# A nanobody against the helical surface of FliT

The target is the protein FliT from Methylomagnum ishizawai, and the binder is a nanobody (VHH) with three binding loops, CDR1 to CDR3. The site lies mainly on two helical stretches of FliT, where arginines, glutamines and an asparagine sit among alanines and leucines.

Target sequence: MSELRSQAETVLALSRRLLALATQGAWAGIAEAERRRTEALSQLFLIDLSDPEDRRFLTDTVENILALDAQTVALVEQERDQAAGQLRQIQLGRQGKNAYLAVRDESSY

Starting nanobody: EVQLVESGGGLVQPGGSLRLSCTASGMSFGHNVMGWYRQAPGNQRELAATIDTDGFIYYADSVKGRFTISRDKNTVYLQMNSLKPEDTAVYYCHLFIIRDYSPSKDYWGQGTQVTVSS

Predicted starting complex, target first:
Amino acid sequence: MSELRSQAETVLALSRRLLALATQGAWAGIAEAERRRTEALSQLFLIDLSDPEDRRFLTDTVENILALDAQTVALVEQERDQAAGQLRQIQLGRQGKNAYLAVRDESSY
Amino acid sequence: EVQLVESGGGLVQPGGSLRLSCTASGMSFGHNVMGWYRQAPGNQRELAATIDTDGFIYYADSVKGRFTISRDKNTVYLQMNSLKPEDTAVYYCHLFIIRDYSPSKDYWGQGTQVTVSS
């Protein structure tokens, strides 16, 4: 097992962990996993790529990482959109409550 | 066809313990995450604990220190200690199959009832 293949698997494992955390809604864990993956990526791109087979392997690895990341980003964006929608509904509810309280206060006056 | 077979639920007094198990039947699934979600009446289903094939474990804050998740190949276990009435829920086994070049896929068990009551 070469250093390149070992390091590439470290990055892939962290990329799979990011997807799993996003699917689970475990957002606090995502920041830590992303930090670890950034470090692992830096180490991966320092490895010598004189061998053409190593360059092909790295290209395939990067394509795999991007495919996993596309799934993760889609889930993160979906949750962000849902949270924004929920905040808007809460704000509308507060406006309705405030209007009710204002009418009630005038009536009791 | 993937099937998740859960066992180990039941009725227990506060402070007691239960052990859940779940076996995913079928062929080897490659990289995956197995775990447990729970749903109390009137609440959304929430994550309790997960363990992946790379050895990463995650616990929800509400169960950390009391629950221990482990796995042996396609079987996942949840040891639940110091149980509280708040832990009363249907516990669902979850399998999330990670596919590097295709969309990932998940499966759910039918659920097992855990009731913590005096």

Residues are numbered sequentially along each chain, without an antibody numbering scheme. Every structure and every effect on binding described here comes from computation rather than experiment. Each variant is made from, and compared with, the reference: the best design so far, initially the starting nanobody. Substitutions are always in the binder.

## Around target Arg16 and Gln24

Binder Asp54 in CDR2 grazes target Ala13 and Arg16, while Arg99 in CDR3 brushes target Leu68 and Gln71. What follows from Asp54 to Leu with Arg99 to Gln?

Result: A predicted loss. The variant cannot be placed reliably on the target, and the faint original contacts do not explain why.

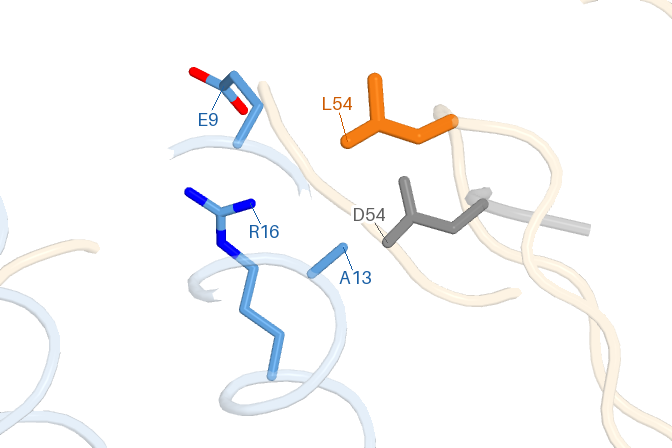
Asp54 to Leu near target Glu9, Ala13 and Arg16, with the old side chain gray, the new one orange and target residues blue. Dashes in these pictures mark polar contacts in a single prediction; the text counts only contacts that most of the models share.

Val33 in CDR1 lightly touches target Ala20 and Gln24, and Ile57 in CDR2 just reaches target Arg17. How does Val33 to Arg with Ile57 to Phe fare?

Result: The pair brings a predicted loss. Arg33 hydrogen bonds to target Thr23, Gln24 and the Ala20 backbone, while Phe57 stays peripheral. Binder Asp100 loses its salt bridge to target Arg16, so accommodating the long arginine may cost more than its bonds return.

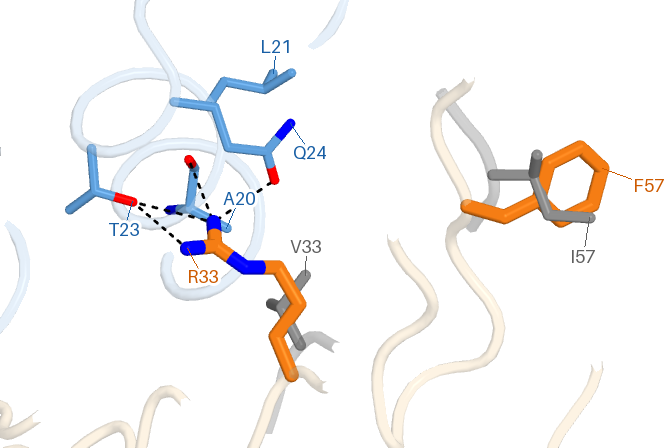
Val33 to Arg and Ile57 to Phe, with target Ala20, Thr23 and Gln24.

His31 in CDR1 hydrogen bonds to target Arg16, and both it and Ile98 in CDR3 rest against that arginine. What do His31 to Phe and Ile98 to Pro do?

Result: The predicted loss is large, with no dependable bound structure. Phenylalanine cannot make histidine's hydrogen bond, and proline restricts the backbone; either could contribute.

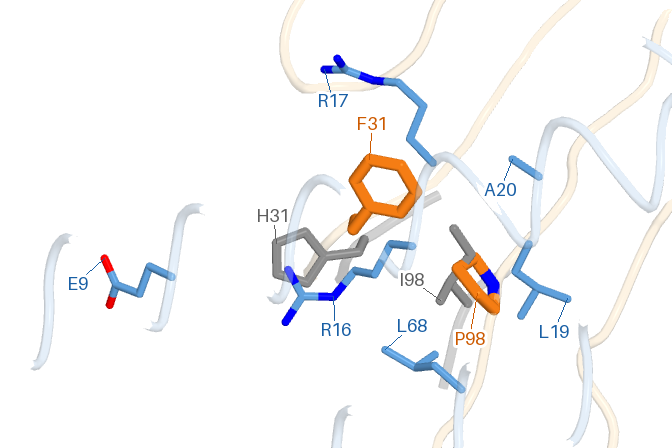
His31 to Phe and Ile98 to Pro, with target Arg16, Leu19 and Ala20.

Thr50 in CDR2 lies against target Gln24 and hydrogen bonds to it. What if Thr50 to Met accompanies Ile98 to Pro, beside target Arg16?

Result: Again there is a large predicted loss and no reliable placement. The shared proline is a plausible cause, though it is never tested alone.

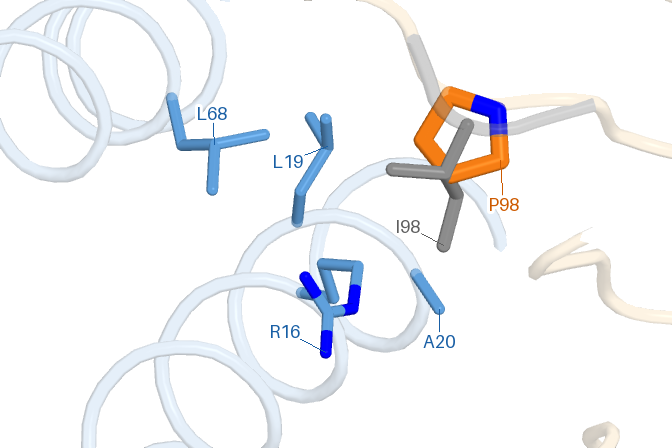
Ile98 to Pro, laid onto the reference pose, near target Arg16, Leu19 and Ala20.

Asp100 in CDR3 forms a salt bridge with target Arg16 and a hydrogen bond with target Asn64. What comes of Asp100 to Val with His31 to Pro, which replaces another partner of that arginine?

Result: A predicted gain, making this variant the reference. Pro31 still rests on target Arg16, and Val100 packs against target Asn64 and Leu68. Binder Asp54 now pairs with the arginine, which may compensate for the charge removed.

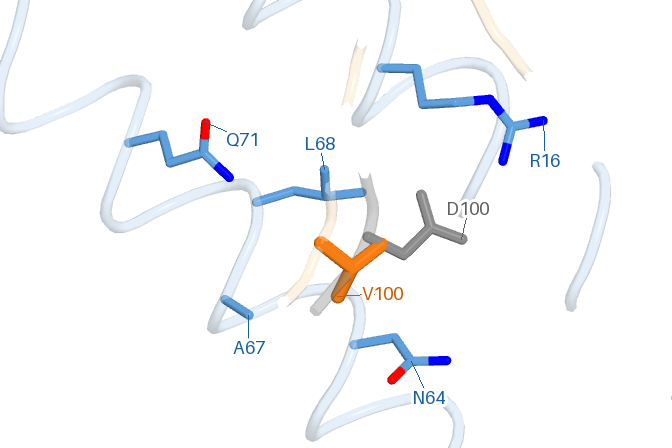
Asp100 to Val among target Arg16, Asn64 and Leu68.

Phe96 in CDR3 sits against target Leu19 and Thr23, while Val33 skims target Ala20 and Gln24. How do Val33 to Ser and Phe96 to Leu compare?

Result: Together they give a predicted gain, and both enter the reference. Ser33 hydrogen bonds to target Gln24, Leu96 fits against target Ala20, Thr23 and Gln24, and binder Asp52 gains a salt bridge to target Arg17. A small hydroxyl probably suits the glutamine's amide without crowding it.

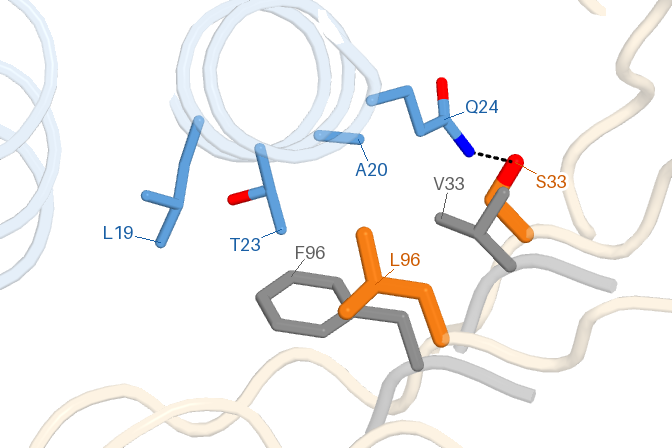
Val33 to Ser and Phe96 to Leu, facing target Leu19, Ala20, Thr23 and Gln24.

## The surface from target Arg17 to Gly29

In CDR2, Asp52 pairs with target Arg17, and Tyr58 covers target Leu21, Ala26 and Gly29. What is the effect of Asp52 to Arg with Tyr58 to Phe?

Result: A large predicted loss leaves the binding position uncertain. Repulsion between the two arginines is plausible, although the missing tyrosine hydroxyl cannot be excluded.

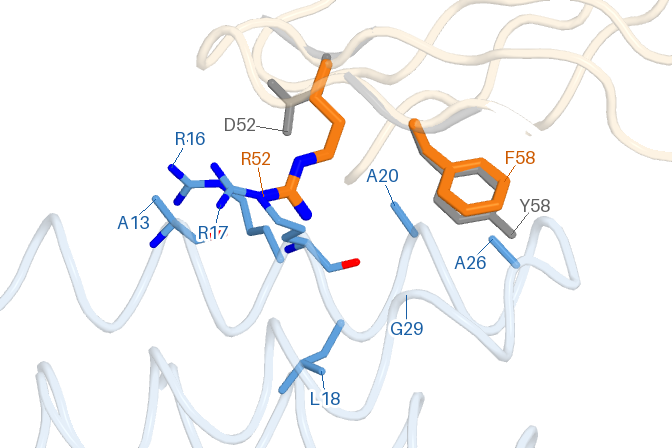
Asp52 to Arg and Tyr58 to Phe, laid onto the reference pose, with target Arg17, Ala26 and Gly29.

Leu96 contacts target Ala20, Thr23 and Gln24. What happens when Leu96 to Thr joins Asp52 to Glu, lengthening the partner of target Arg17?

Result: This variant shows a large predicted loss. Glu52 keeps the salt bridge and Thr96 hydrogen bonds to target Gln24, but the binder shifts, its Phe56 leaving target Arg17 and Leu21 for target Glu32 and Arg36. Preserving charge seems insufficient to preserve the fit.

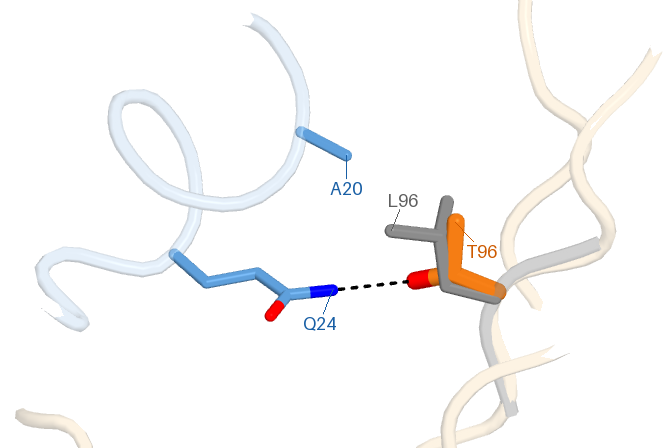
Leu96 to Thr near target Ala20 and Gln24, with the old binder laid onto the new pose.

Ser33 hydrogen bonds to target Gln24, which Leu96 also touches. How does the design respond to Ser33 to Lys with Leu96 to Tyr?

Result: The response is a large predicted loss, without a trustworthy pose. Both side chains grow, so they may crowd the same patch of helix.

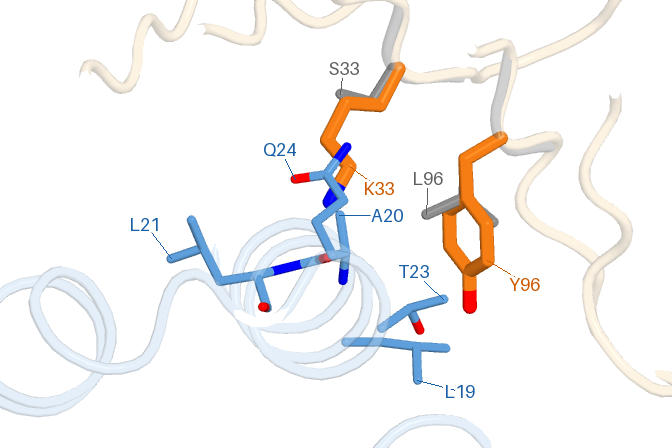
Ser33 to Lys and Leu96 to Tyr, laid onto the reference pose, with target Ala20, Thr23 and Gln24.

Phe56 in CDR2 leans on target Leu21 and Arg17, the salt-bridge partner of binder Asp52. What about Asp52 to Asn with Phe56 to Leu?

Result: The predicted loss is large, and no clear binding mode emerges. Removing both a negative charge and an aromatic ring may leave the arginine poorly matched.

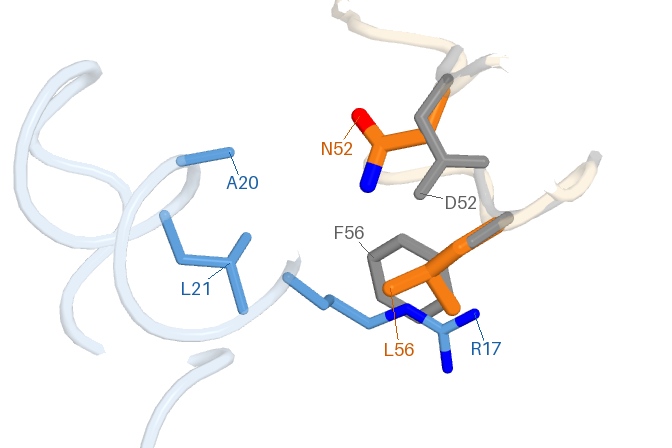
Asp52 to Asn and Phe56 to Leu, laid onto the reference pose, with target Arg17, Ala20 and Leu21.

Between them, the rings of Phe56 and Tyr58 cover target Arg17, Leu21, Ala26 and Gly29. Where do Phe56 to Lys and Tyr58 to Trp lead?

Result: They lead to a large predicted loss and an unresolved pose. Lysine may be repelled by target Arg17, and tryptophan may be too bulky.

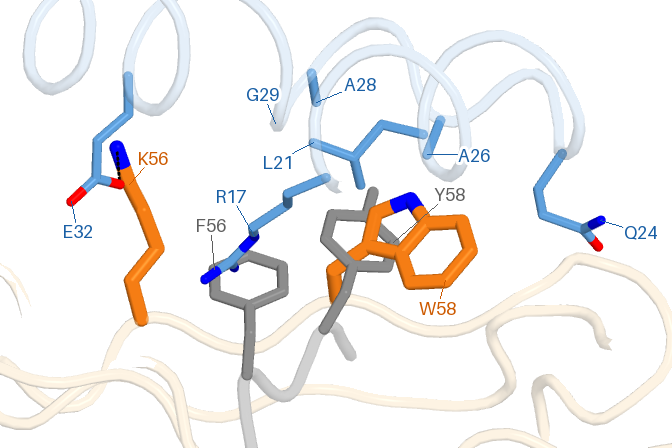
Phe56 to Lys and Tyr58 to Trp, with target Arg17, Leu21, Ala26 and Gly29.

## CDR3 across both helical stretches

Leu96 meets target Ala20, Thr23 and Gln24. Val100 lies against target Asn64 and Leu68, with a backbone hydrogen bond to target Gln71. What if Leu96 to Phe and Val100 to Asp restore the starting residues?

Result: Predicted binding is essentially unchanged, and the reference stays. Phe96 covers target Leu19, Ala20 and Thr23, while Asp100 regains its bonds to target Arg16 and Asn64. This variant differs from the start only by Pro31 and Ser33, suggesting that this pair can supply much of the earlier gains.

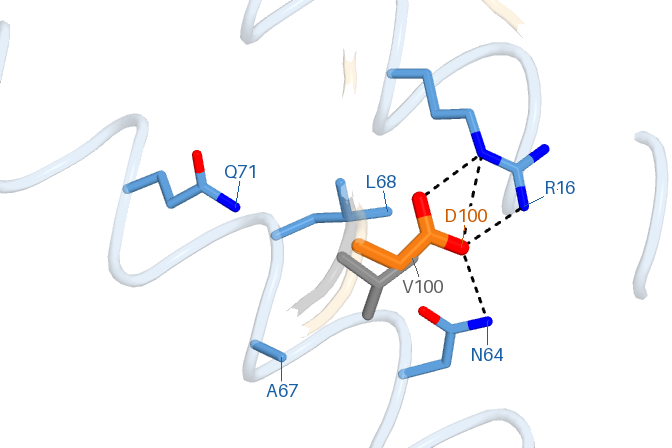
Val100 to Asp among target Arg16, Asn64, Leu68 and Gln71.

Further along CDR3, Tyr101 hydrogen bonds to target Asn64 and rests on target Ala67, while Pro103 grazes target Gln71. What do Tyr101 to Ile and Pro103 to Ala change?

Result: There is no appreciable predicted change, so neither is kept. Ile101 makes no lasting contact and Ala103 remains marginal. The tyrosine's contacts appear dispensable, though rearranged CDR2 contacts may mask a cost.

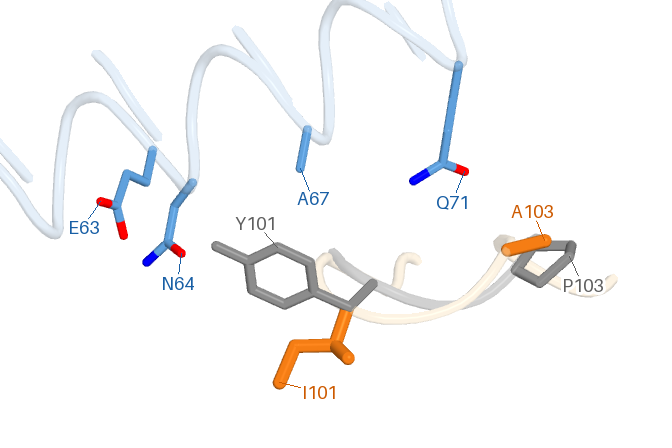
Tyr101 to Ile and Pro103 to Ala, with target Asn64, Ala67 and Gln71.

Ile98 now nestles against target Arg16, Leu19 and Ala20, and the backbone of Arg99 hydrogen bonds to target Gln71. How does Ile98 to Gly with Arg99 to Lys fare?

Result: A large predicted loss, with no convincing placement. Lysine keeps the charge, so the likelier cause is glycine, which removes the packing side chain and can loosen the loop.

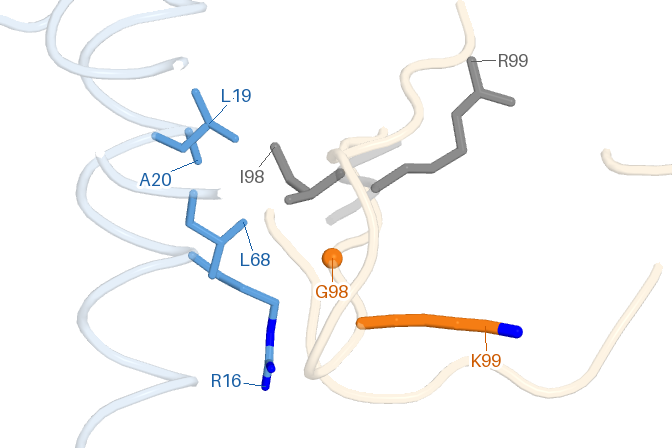
Ile98 to Gly and Arg99 to Lys, with target Arg16, Leu19, Ala20 and Leu68.

## The CDR2 and CDR3 sides of the interface

Tyr58 spans target Leu21, Ala26 and Gly29, whereas Ser102 in CDR3 hardly reaches target Gln71. What follows from Tyr58 to Val with Ser102 to Pro?

Result: A predicted gain carries both into the reference. Val58 only skims the target, and Pro102 has no steady contact, so their own contacts do not explain it. Binder Thr50 and Ser104 gain hydrogen bonds to target Gln24 and Gln71 respectively, while binder Asp52 loses its salt bridge. The binder may settle differently with a smaller side chain or a stiffer loop.

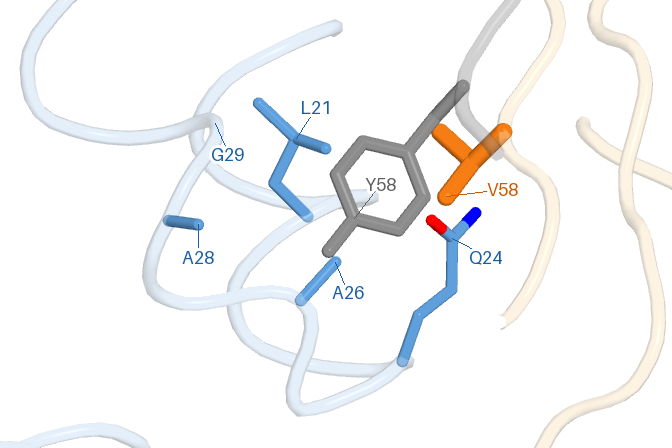
Tyr58 to Val near target Leu21, Gln24, Ala26 and Gly29.

Phe56 rests on target Arg17, and Pro103 brushes target Gln71. What is the effect of Phe56 to Trp with Pro103 to Thr?

Result: The effect is a predicted loss. Trp56 still meets target Arg17 and Thr103 packs against target Gln71, so the contacts offer no clear explanation.

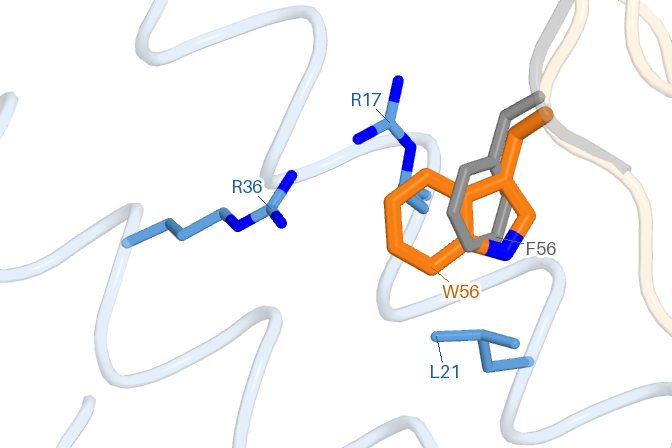
Phe56 to Trp beside target Arg17, Leu21 and Arg36.

Val58 lightly touches target Leu21, Gln24 and Ala26, and Ile98 lies against target Arg16. What happens with Val58 to Leu and Ile98 to Tyr?

Result: A large predicted loss follows. Leu58 stays peripheral and Tyr98 contacts target Arg16 and Ala20, but binder Ser33 loses its bond to target Gln24 and Val100 its packing on target Leu68. The larger ring may push these partners apart.

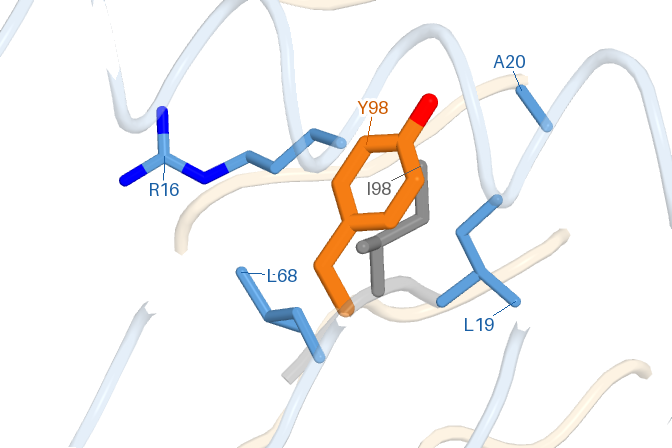
Ile98 to Tyr among target Arg16, Leu19, Ala20 and Leu68.

Thr50 packs against and hydrogen bonds to target Gln24, while Asp54 just reaches target Ala13. How do Thr50 to Tyr and Asp54 to Ser compare?

Result: They produce a large predicted loss and no reliable complex. Tyrosine may not fit where threonine meets the helix, though losing the aspartate could also matter.

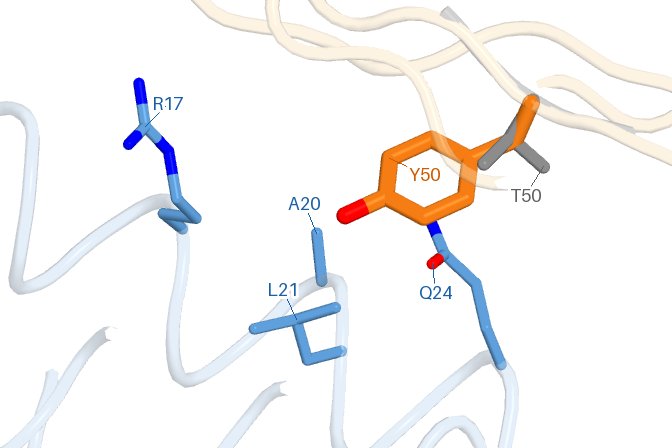
Thr50 to Tyr, laid onto the reference pose, near target Ala20, Leu21 and Gln24.

With Thr50 against target Gln24 and Ile98 against target Arg16, what comes of Thr50 to Ser and Ile98 to Gln?

Result: A predicted loss. Ser50 keeps the hydrogen bond but not the packing, while Gln98 touches target Arg16 and hydrogen bonds to its backbone. The added polar bond probably does not replace the fit of two branched side chains.

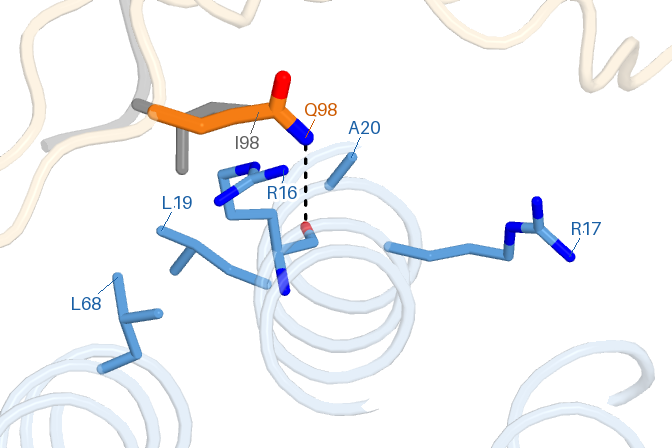
Ile98 to Gln near target Arg16, Leu19 and Ala20.

## The whole interface

The best design is the reference carrying His31 to Pro, Val33 to Ser, Tyr58 to Val, Phe96 to Leu, Asp100 to Val and Ser102 to Pro. It shows a large predicted gain over the start, and its interface is modelled with confidence.

Final nanobody: EVQLVESGGGLVQPGGSLRLSCTASGMSFGPNSMGWYRQAPGNQRELAATIDTDGFIVYADSVKGRFTISRDKNTVYLQMNSLKPEDTAVYYCHLLIIRVYPPSKDYWGQGTQVTVSS

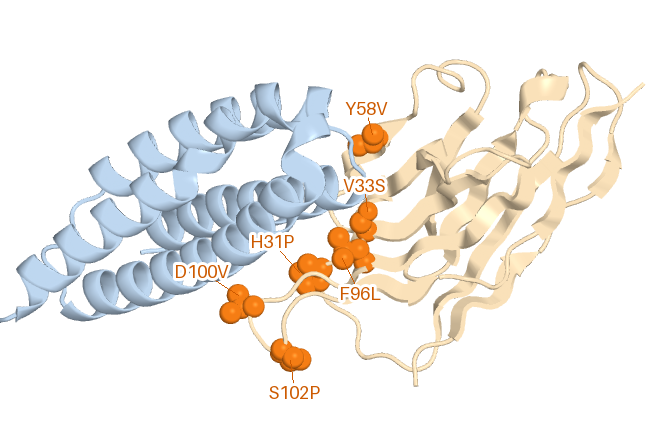
The final complex, with the target pale blue, the binder pale orange and side chains that differ from the start as orange spheres.

Because substitutions come in pairs, preferences at single positions are inferences. Around target Gln24, the predictions favor small hydroxyl-bearing side chains, binder Ser33 and Thr50. Beside them, leucine or phenylalanine at binder position 96 covers target Ala20 and Thr23. The target's arginines serve as packing surfaces, with binder Pro31 and Ile98 against target Arg16 and binder Phe56 against target Arg17.

On the other helical stretch, binder Val100 covers target Asn64, Ala67 and Leu68, although aspartate also appears acceptable there. Target Gln71 is held by the backbone of binder Arg99 and by both the backbone and side chain of binder Ser104.

The predictions disfavor long or bulky side chains at binder positions 33 and 50, positive charges facing target Arg17, and threonine or tyrosine at binder position 96. Every variant replacing binder Ile98, Phe56 or Asp52 shows a predicted loss, even though the Asp52 salt bridge is absent from the final model. Overall, they favor compact side chains that fit closely against the helices over larger ones that add local contacts but disturb others.